Client: The target is an OST-HTH/LOTUS domain-containing protein from Pseudomonadota.

Target sequence: MISFRCQMELPEGHYAETKAALKELVDLRNELVHHFLQRFDLWSVDGCIAAESYLDESYETIDGHYLTLRDWAKSMDEARQLMVSFMQTPEYRDFVINGIGPDGTVHWASSGITNCLREAETKLAQEGWTPLFEAIHWIAKTYPEQTPKRYGCGSWRHVIHASQQFEIRKQSQADTGATVVWYRSRPRETSKEQE

Starting binder: MKKSYRERLLDEINKKLLEMLSEFSLGSFLDSLLKGDKNKIIFEFEFPKEFAVFIFEFIELAKLIIKAIKKNNPDVKVSFEIEFDGNKIIVS

Structure prediction before any mutation:
Amino acid sequence: MISFRCQMELPEGHYAETKAALKELVDLRNELVHHFLQRFDLWSVDGCIAAESYLDESYETIDGHYLTLRDWAKSMDEARQLMVSFMQTPEYRDFVINGIGPDGTVHWASSGITNCLREAETKLAQEGWTPLFEAIHWIAKTYPEQTPKRYGCGSWRHVIHASQQFEIRKQSQADTGATVVWYRSRPRETSKEQE
Amino acid sequence: MKKSYRERLLDEINKKLLEMLSEFSLGSFLDSLLKGDKNKIIFEFEFPKEFAVFIFEFIELAKLIIKAIKKNNPDVKVSFEIEFDGNKIIVS
């Protein structure tokens, strides 16, 4: 289980004012609902004038507290709308799917491109080592959107080094002198946890 | 094209996030203030352990939520505590 706990703390004076305002609204509602008609002599002009004054004052009290509650509701709705709007952007998809933060920071251990390299290992490893060129080709065919450029890297070797999740080995071919690059997952807890 | 592990969880994480966002209501806020007899309001959410792959994203989302709340309420102290496997991460 992952526990996610949000705590908000009001300044002590703000809390006391808020609680007093809510209590005043409740008391006023109870007074208006239960006692208004008993309080005023509505068969006289003076009684109607007093009732009108009381209702005008009650309206001002209610309106003042309404504006405070409205501002709180707007604040909560704005936070909700910000998140809903973000969830509809390509940046959110990169954030959730690829591990690319809104500021461009990459969470390499679980990034989409790191996982592509791990999946290529399961398909192409030879005696525990994977030929990088074949892995790149397989990834380009299977996940064409997963490119070094998307992660701010100039090459696949840059990706591998930046991720810190793989070992690289270079091997020269005897007949051509060409360098063949191999990689494998490091024996770390992240690699072991994917079994 | 093939879906990654994170893509396969996308609909489920979105559903859970929308459930979390539903706790940001005026009614829930007022209830917490009146019932708690405290100057603190606490919202708690639980996610299945398979969502641990999103821990970095949860931290960044917490930062966005804190920023949104403080926009109109700069004097309110807001923090998130994320607990996984006995480890705690505090975002403020």

Consultant: Every structure and outcome here is a computed prediction, with no experimental confirmation.

Client: The binder's Glu7, in helix 1, forms a salt bridge with target Arg93 and touches Ile97. Its Asn72, in helix 3, hydrogen-bonds to target Glu78. True or false: Glu7→Tyr with Asn72→Gln strengthens binding.

Consultant: False; predicted binding weakens, and the variant has no reliable pose. Tyrosine gives up the charge pairing, which may contribute, but the glutamine could also be responsible.

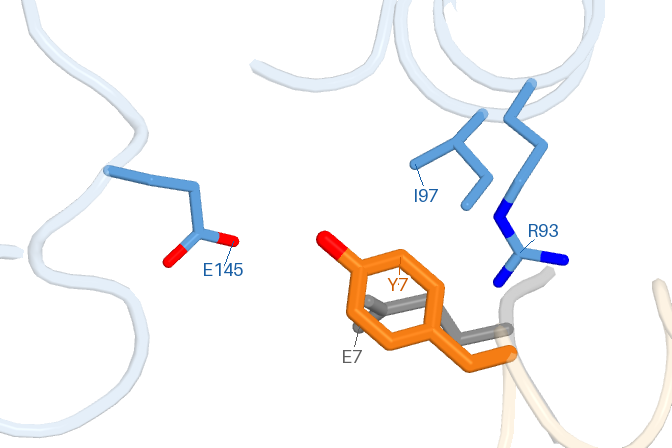
Glu7→Tyr near target Arg93, Ile97 and Glu145, with the old side chain gray, the new one orange and target residues blue. Dashes in these pictures mark polar contacts in a single prediction; the discussion ignores those that don't recur across predictions.

Client: Next come Arg6→Ile, Ile41→Asp and Ala68→Leu. Arg6 hydrogen-bonds to the backbone of target Val96, Ile41 in strand 1 pairs with target Met8, and Ala68 rests against target Ala79. Is this an upgrade over the parent, our best design so far?

Consultant: No, a large predicted downgrade, with no dependable pose. Each edit is suspect: isoleucine lacks arginine's hydrogen-bonding tip, aspartate suits strands poorly, and leucine may crowd a close helix contact.

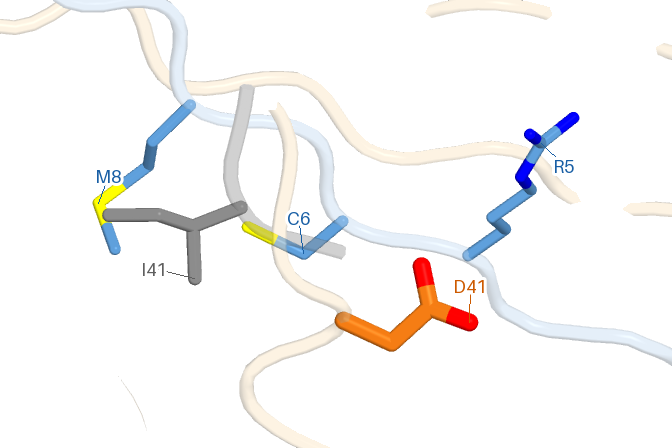
Ile41→Asp near target Arg5, Cys6 and Met8, with the variant laid onto the parent's pose.

Client: Take Arg6→Val, Phe24→Lys and Lys38→Ala. Arg6 also touches target Ile97. In the binder's loops, Phe24 grazes target Met76 and Arg80, and Lys38's backbone bonds to target Tyr15. Is that an improvement?

Consultant: No, a large predicted regression, and placement is uncertain. Alanine can still offer a backbone bond, so losing the arginine or the aromatic ring seems the likelier cause.

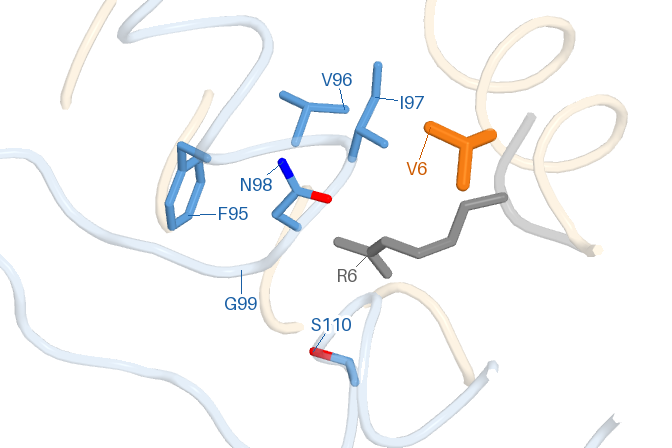
Arg6→Val near target Val96, Ile97, Asn98 and Ser110.

Client: Where does Arg6→Glu with Met20→Phe land relative to the parent? Arg6 has that bond to target Val96, while Met20 only brushes target Phe4.

Consultant: Below it in the prediction, without a trustworthy pose. Glutamate cannot donate a hydrogen bond to a backbone carbonyl, a shortcoming shared with the isoleucine and valine side chains. The phenylalanine's part is unresolved.

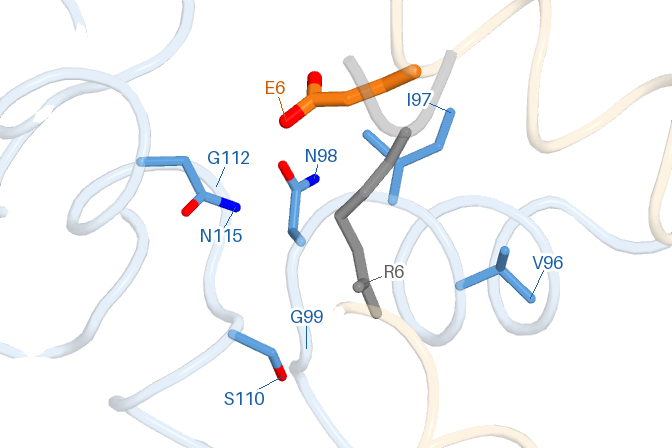
Arg6→Glu near target Val96, Ile97, Ser110 and Asn115.

Client: Glu7 pairs with target Arg93, and Phe56 in helix 3 lightly touches target His107. True or false: Glu7→Met with Phe56→Met strengthens binding.

Consultant: False; binding is expected to weaken, and the pose is again unreliable. Like tyrosine, methionine removes the charge at position 7, though losing Phe56's ring may matter too.

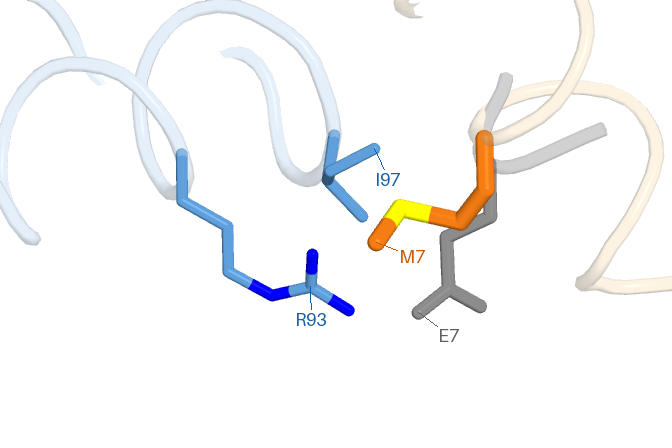
Glu7→Met near target Arg93 and Ile97, with the variant laid onto the parent's pose.

Client: Now Leu30→Phe, Phe54→Glu and Phe80→Met. Leu30 in helix 2 meets target Leu22 and Leu69, Phe54 in helix 3 meets target Val96, and Phe80 in strand 2 meets target Cys6. An upgrade?

Consultant: No, a large predicted downgrade that leaves the binder's placement unclear. Putting a charge against nonpolar Val96 is a plausible cause, but the edits aren't separated.

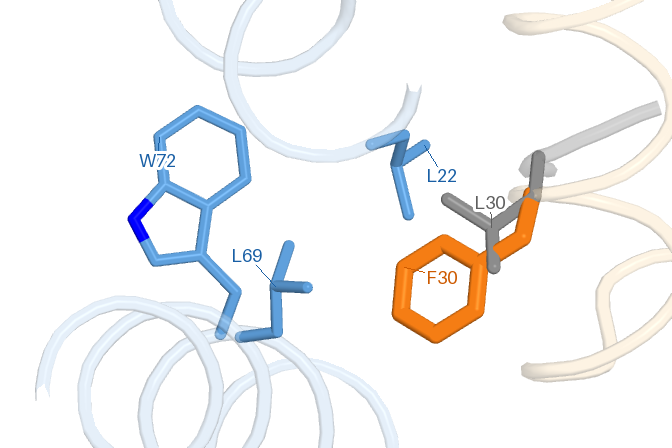
Leu30→Phe near target Leu22, Leu69 and Trp72.

Client: Consider Ile41→Ala, Asn73→Met and Ser79→Thr. Ile41 and Ser79 make backbone bonds with target Met8 and Gln7 respectively, and loop residue Asn73 hydrogen-bonds to target Ser75. Does this improve binding?

Consultant: Yes, a predicted improvement, and this becomes the parent. Both backbone pairings persist, so position 41 can do without a large side chain. Met73 lies against target Ser75 and Met76, and Arg6 gains a bond to target Ser110. Added nonpolar contact and threonine's preference for strands may both help.

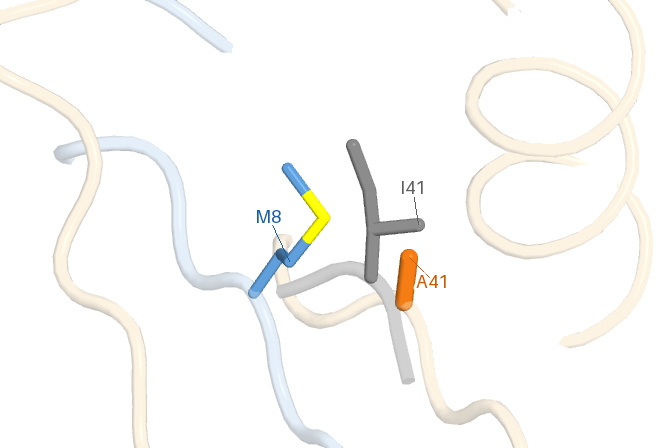
Ile41→Ala beside target Met8.

Client: Where do Ser25→Thr, Leu64→Met and Phe84→Tyr land? Ser25 skims target Met76, Leu64 in helix 3 sits against target Met83 and Phe86, and Phe84 in strand 2 touches target Ile2.

Consultant: Above the parent, by prediction, so all three carry forward. Thr25 and Tyr84 keep the old contacts, while Met64 additionally reaches target Pro102. Its longer, flexible chain may fit this nonpolar patch better, although the gain belongs to the set.

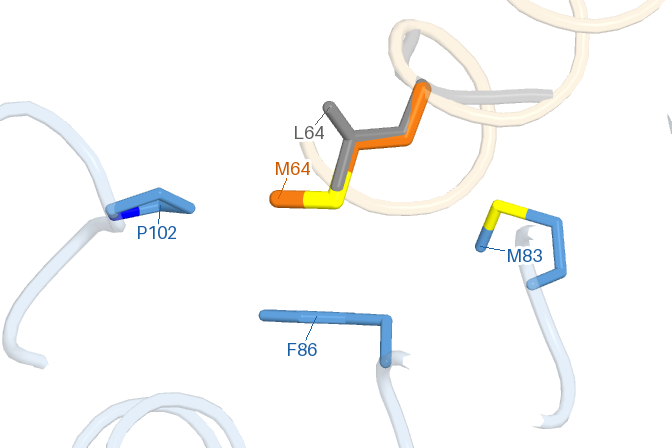
Leu64→Met among target Met83, Phe86 and Pro102.

Client: Phe58 in helix 3 contacts target Phe4, and Thr79 pairs with target Gln7. True or false: Phe58→Asn with Thr79→Ser strengthens binding.

Consultant: False; modelled binding gets weaker. Both contacts remain, but the binder's Phe80 loses touch with target Phe4. A small polar amide is probably a poor partner for that ring, and serine may support the strand less well.

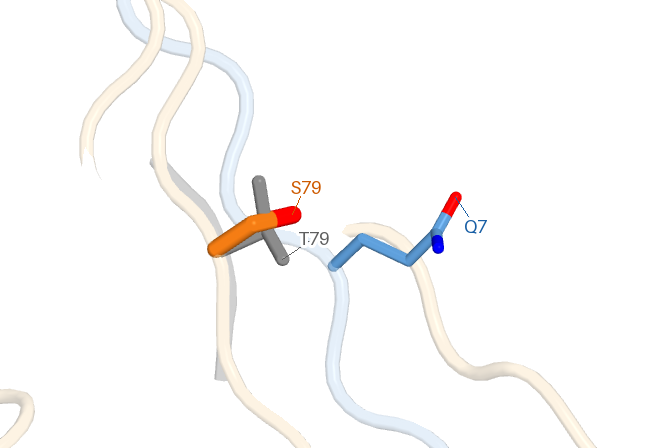
Thr79→Ser beside target Gln7.

Client: Leu17 in helix 1 touches target Met87, and Glu83 in strand 2 pairs with the backbone of target Ser3. Is Leu17→Gln with Glu83→Asp an upgrade?

Consultant: No, a predicted downgrade. Both contacts survive, and Gln17 even adds a hydrogen bond to target Tyr92. That may not repay the cost of polarity beside methionine, or of aspartate in a strand.

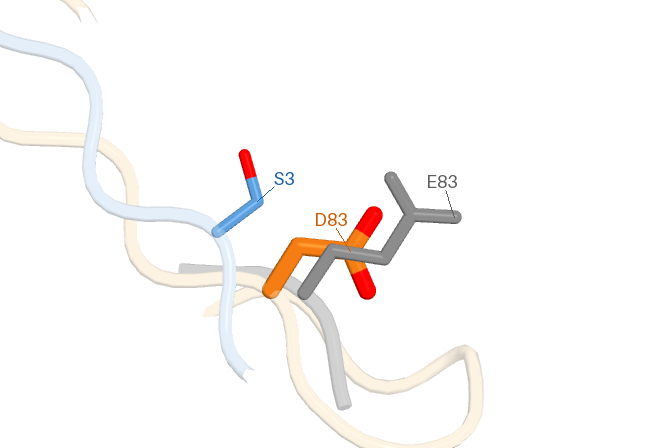
Glu83→Asp beside target Ser3.

Client: What about Glu7→Leu, Phe56→Leu and Lys77→Leu? Glu7 bridges to target Arg93 but also lies near negatively charged Glu145. Phe56 rests on target His107, and Lys77 pairs with the backbone of target Glu9. An improvement?

Consultant: No, a predicted regression. Leu77 keeps the pairing, but Leu7 only grazes target Arg93 and Ile97, and Leu56 makes just slight contact with target His107 and Ser110. Losing the salt bridge and the ring may outweigh any relief from charge repulsion.

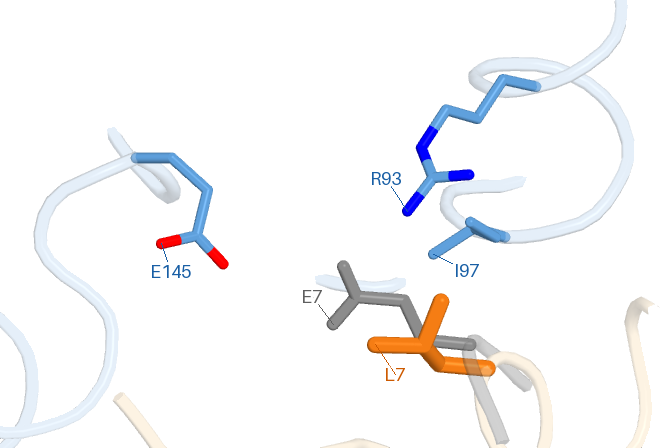
Glu7→Leu near target Arg93, Ile97 and Glu145.

Client: Take Ser4→Lys, Leu26→Met and Glu81→Asp. Ser4 brushes target Ile97 and Tyr143, Leu26 in helix 2 nestles against target Leu69, Trp72 and Ala73, and Glu81 pairs with the backbone of target Arg5. Where does this land?

Consultant: Below the parent in the prediction. Asp81 adds a salt bridge to target Arg5, but Met26 loses Leu69 and Lys4 retains only a faint touch on Tyr143. The binder's Lys2 also loses its bridge to target Glu119, while Lys3 gains one to Glu145. A rearranged N-terminus and a looser helix 2 could each contribute.

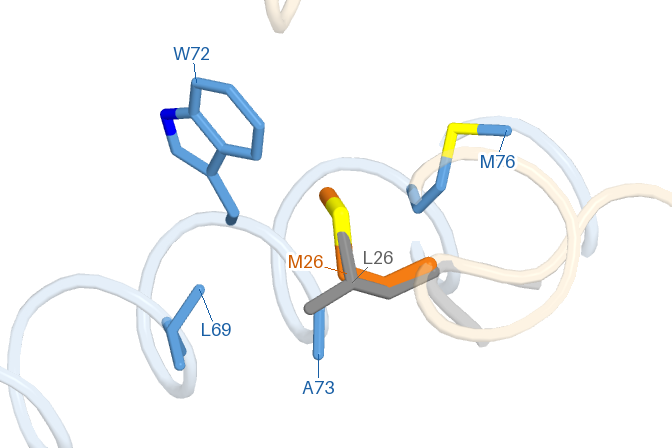
Leu26→Met near target Leu69, Trp72, Ala73 and Met76.

Client: Ser4 has those light contacts with target Ile97 and Tyr143, and Ser22 in helix 1 just reaches target Arg80. True or false: Ser4→Thr with Ser22→Asp strengthens binding.

Consultant: True; predicted binding improves, giving a new parent. Thr4 settles against target Tyr143, while Asp22 has no lasting target contact. Arg6 now also touches target Asn98, and Leu17 reaches target Tyr92. Threonine's extra methyl may seat the N-terminus as the long lysine did not, though aspartate could help indirectly.

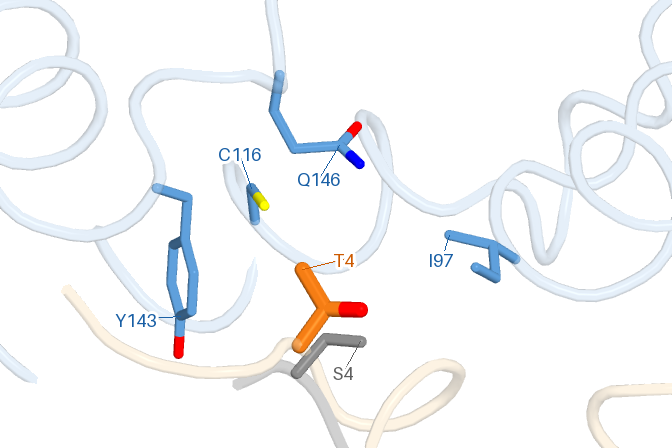
Ser4→Thr near target Ile97, Cys116, Tyr143 and Gln146.

Client: Next are Phe47→Met, Glu60→Ile and Asp75→Glu. Phe47 pairs with target Ile2 and touches Phe4, Glu60 lies against target Phe95, and Asp75 touches target Pro11 and bonds to His14. An upgrade?

Consultant: No, a predicted sideways move, so the parent stays. Met47 keeps its contacts. Ile60 reaches target Pro102 while Met64 loses it, and Glu75 shifts its hydrogen bond to target Trp72. These exchanges may simply cancel.

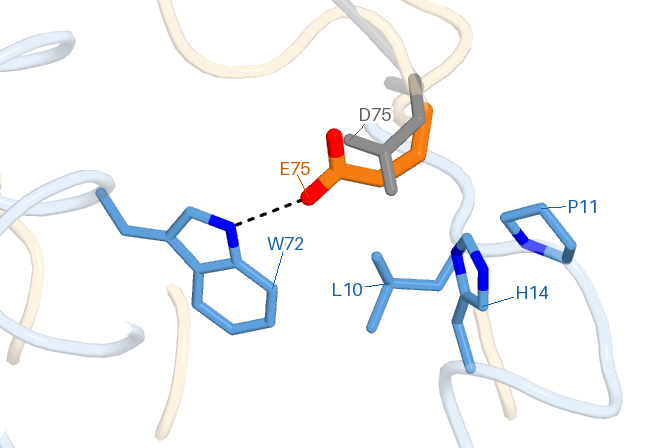
Asp75→Glu near target Pro11, His14 and Trp72.

Client: Try Leu18→Ile, Leu30→Phe and Leu34→Ser. Leu18 touches target Met87, Leu30 now only skims target Thr18, Leu69 and Trp72, and Leu34 meets target Leu22. An improvement?

Consultant: No; predicted binding is neither better nor worse. Ile18 keeps its partner and Phe30 presses against target Leu69 and Trp72. Ser34 loses Leu22, however, and the binder's Asp37 loses its bonds to target Tyr15 and Lys19. Gains may offset losses. Phe30 fits here, suggesting its companion edits drove the earlier drop.

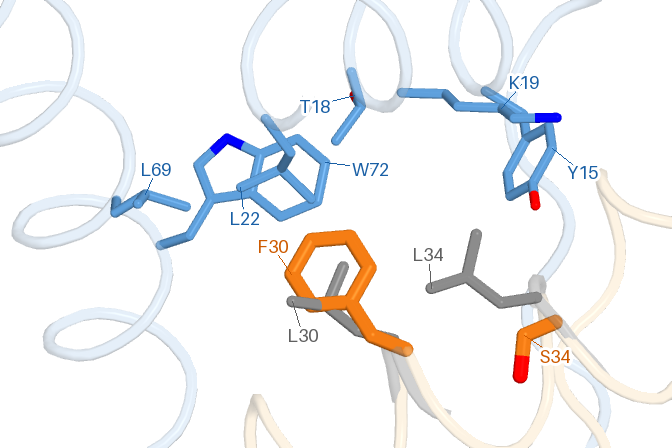
Leu30→Phe and Leu34→Ser near target Tyr15, Lys19, Leu22, Leu69 and Trp72.

Client: Leu10 in helix 1 lies against target Val96 and Ile97, and Thr79 pairs with target Gln7. Where does Leu10→Arg with Thr79→Ile land?

Consultant: On par, as modelled, and neither is kept. Arg10 retains both contacts, probably through its hydrocarbon stem, but brings like charge near target Arg93. Ile79 keeps the pairing. Isoleucine and threonine both branch next to the backbone, a strand-friendly feature that serine lacks.

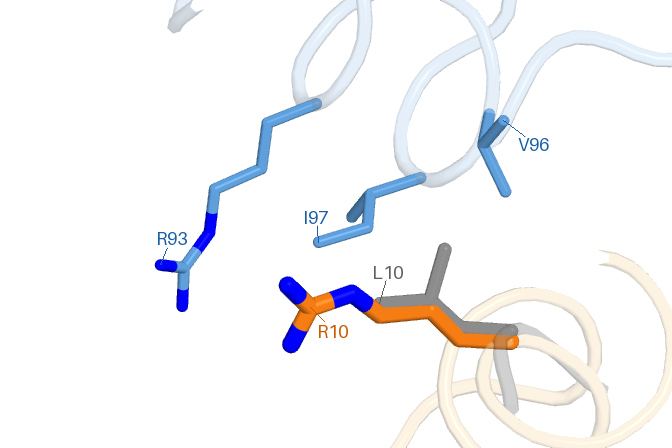
Leu10→Arg near target Arg93, Val96 and Ile97.

Client: Arg6 now bonds to target Val96 and Ser110 and touches Ile97 and Asn98. Leu26 meets target Leu69, Trp72 and Ala73, while Lys88 has no regular partner. True or false: Arg6→Ile, Leu26→Tyr and Lys88→Gln strengthen binding.

Consultant: False; predicted binding is much weaker. Tyr26 keeps its neighbours and Gln88 stays clear of the target, but Ile6 retains only Ile97. The lost hydrogen bonds are the likeliest cause, consistent with every Arg6 replacement, though none was made alone.

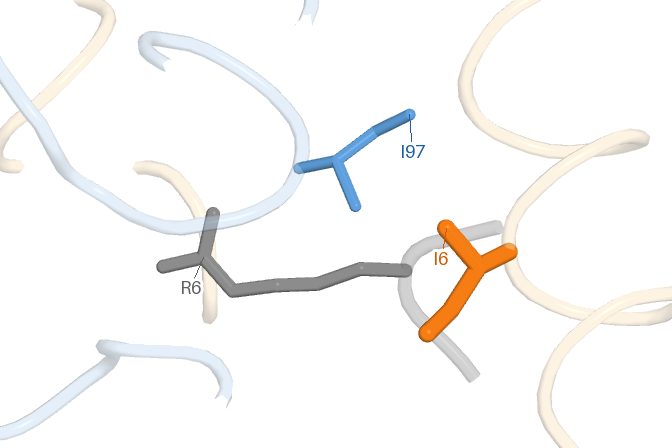
Arg6→Ile beside target Ile97, with the parent laid onto the variant's pose.

Client: Consider Asp37→Glu, Leu61→Asn and Ile65→Phe. Asp37 bonds to target Tyr15 and Lys19. In helix 3, Leu61 meets target Phe86 and Phe95, and Ile65 meets target Met83. An upgrade?

Consultant: No, a predicted downgrade. Glu37 keeps the Lys19 salt bridge but loses Tyr15. Asn61 trades Phe86 for Met83, and Phe65 adds target Ala79. An amide in this oily patch is probably costly, and the bulkier ring may disturb the fit.

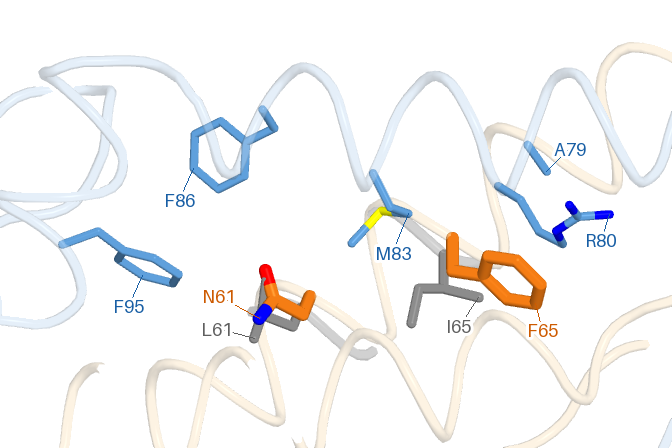
Leu61→Asn and Ile65→Phe near target Ala79, Met83, Phe86 and Phe95.

Client: Which design is best overall?

Consultant: The one carrying Ser4→Thr, Ser22→Asp, Ser25→Thr, Ile41→Ala, Leu64→Met, Asn73→Met, Ser79→Thr and Phe84→Tyr. It is predicted to bind far better than the start, with a confidently modelled interface.

Its sequence: MKKTYRERLLDEINKKLLEMLDEFTLGSFLDSLLKGDKNKAIFEFEFPKEFAVFIFEFIELAKMIIKAIKKNMPDVKVTFEIEYDGNKIIVS

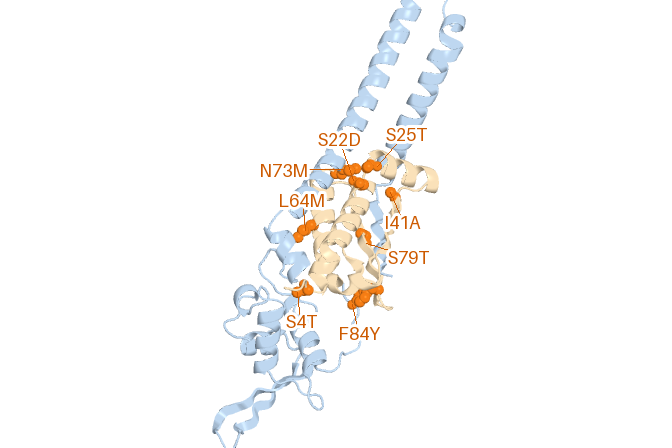
The whole final complex, with the target pale blue, the binder pale orange and side chains that differ from the start as orange spheres.

Client: What does this target want from a binder?

Consultant: The predictions favor two binder strands flanking the target's strand from Ile2 to Glu9. These pair through the backbone, so strand-friendly residues such as Thr79 seem suitable, and every variant adding aspartate there fared worse.

Around that sheet, they favor nonpolar side chains: binder Phe58 and Phe80 against target Phe4, Leu17 against Met87, Leu61 and Met64 against Phe86 and its neighbours, and Leu26 and Met73 against Trp72.

At the edges, they favor keeping the binder's Arg6 for its hydrogen bonds to target Val96 and Ser110, the most consistent signal. Compact Thr4 beside target Tyr143, acidic Glu7 and aromatic Phe56 also appear worth keeping.

They argue against replacing Arg6, putting polar groups at binder positions 17, 54, 58 or 61, and assuming that an added hydrogen bond or salt bridge means a gain. Because the edits came in groups, each single-position preference remains an inference.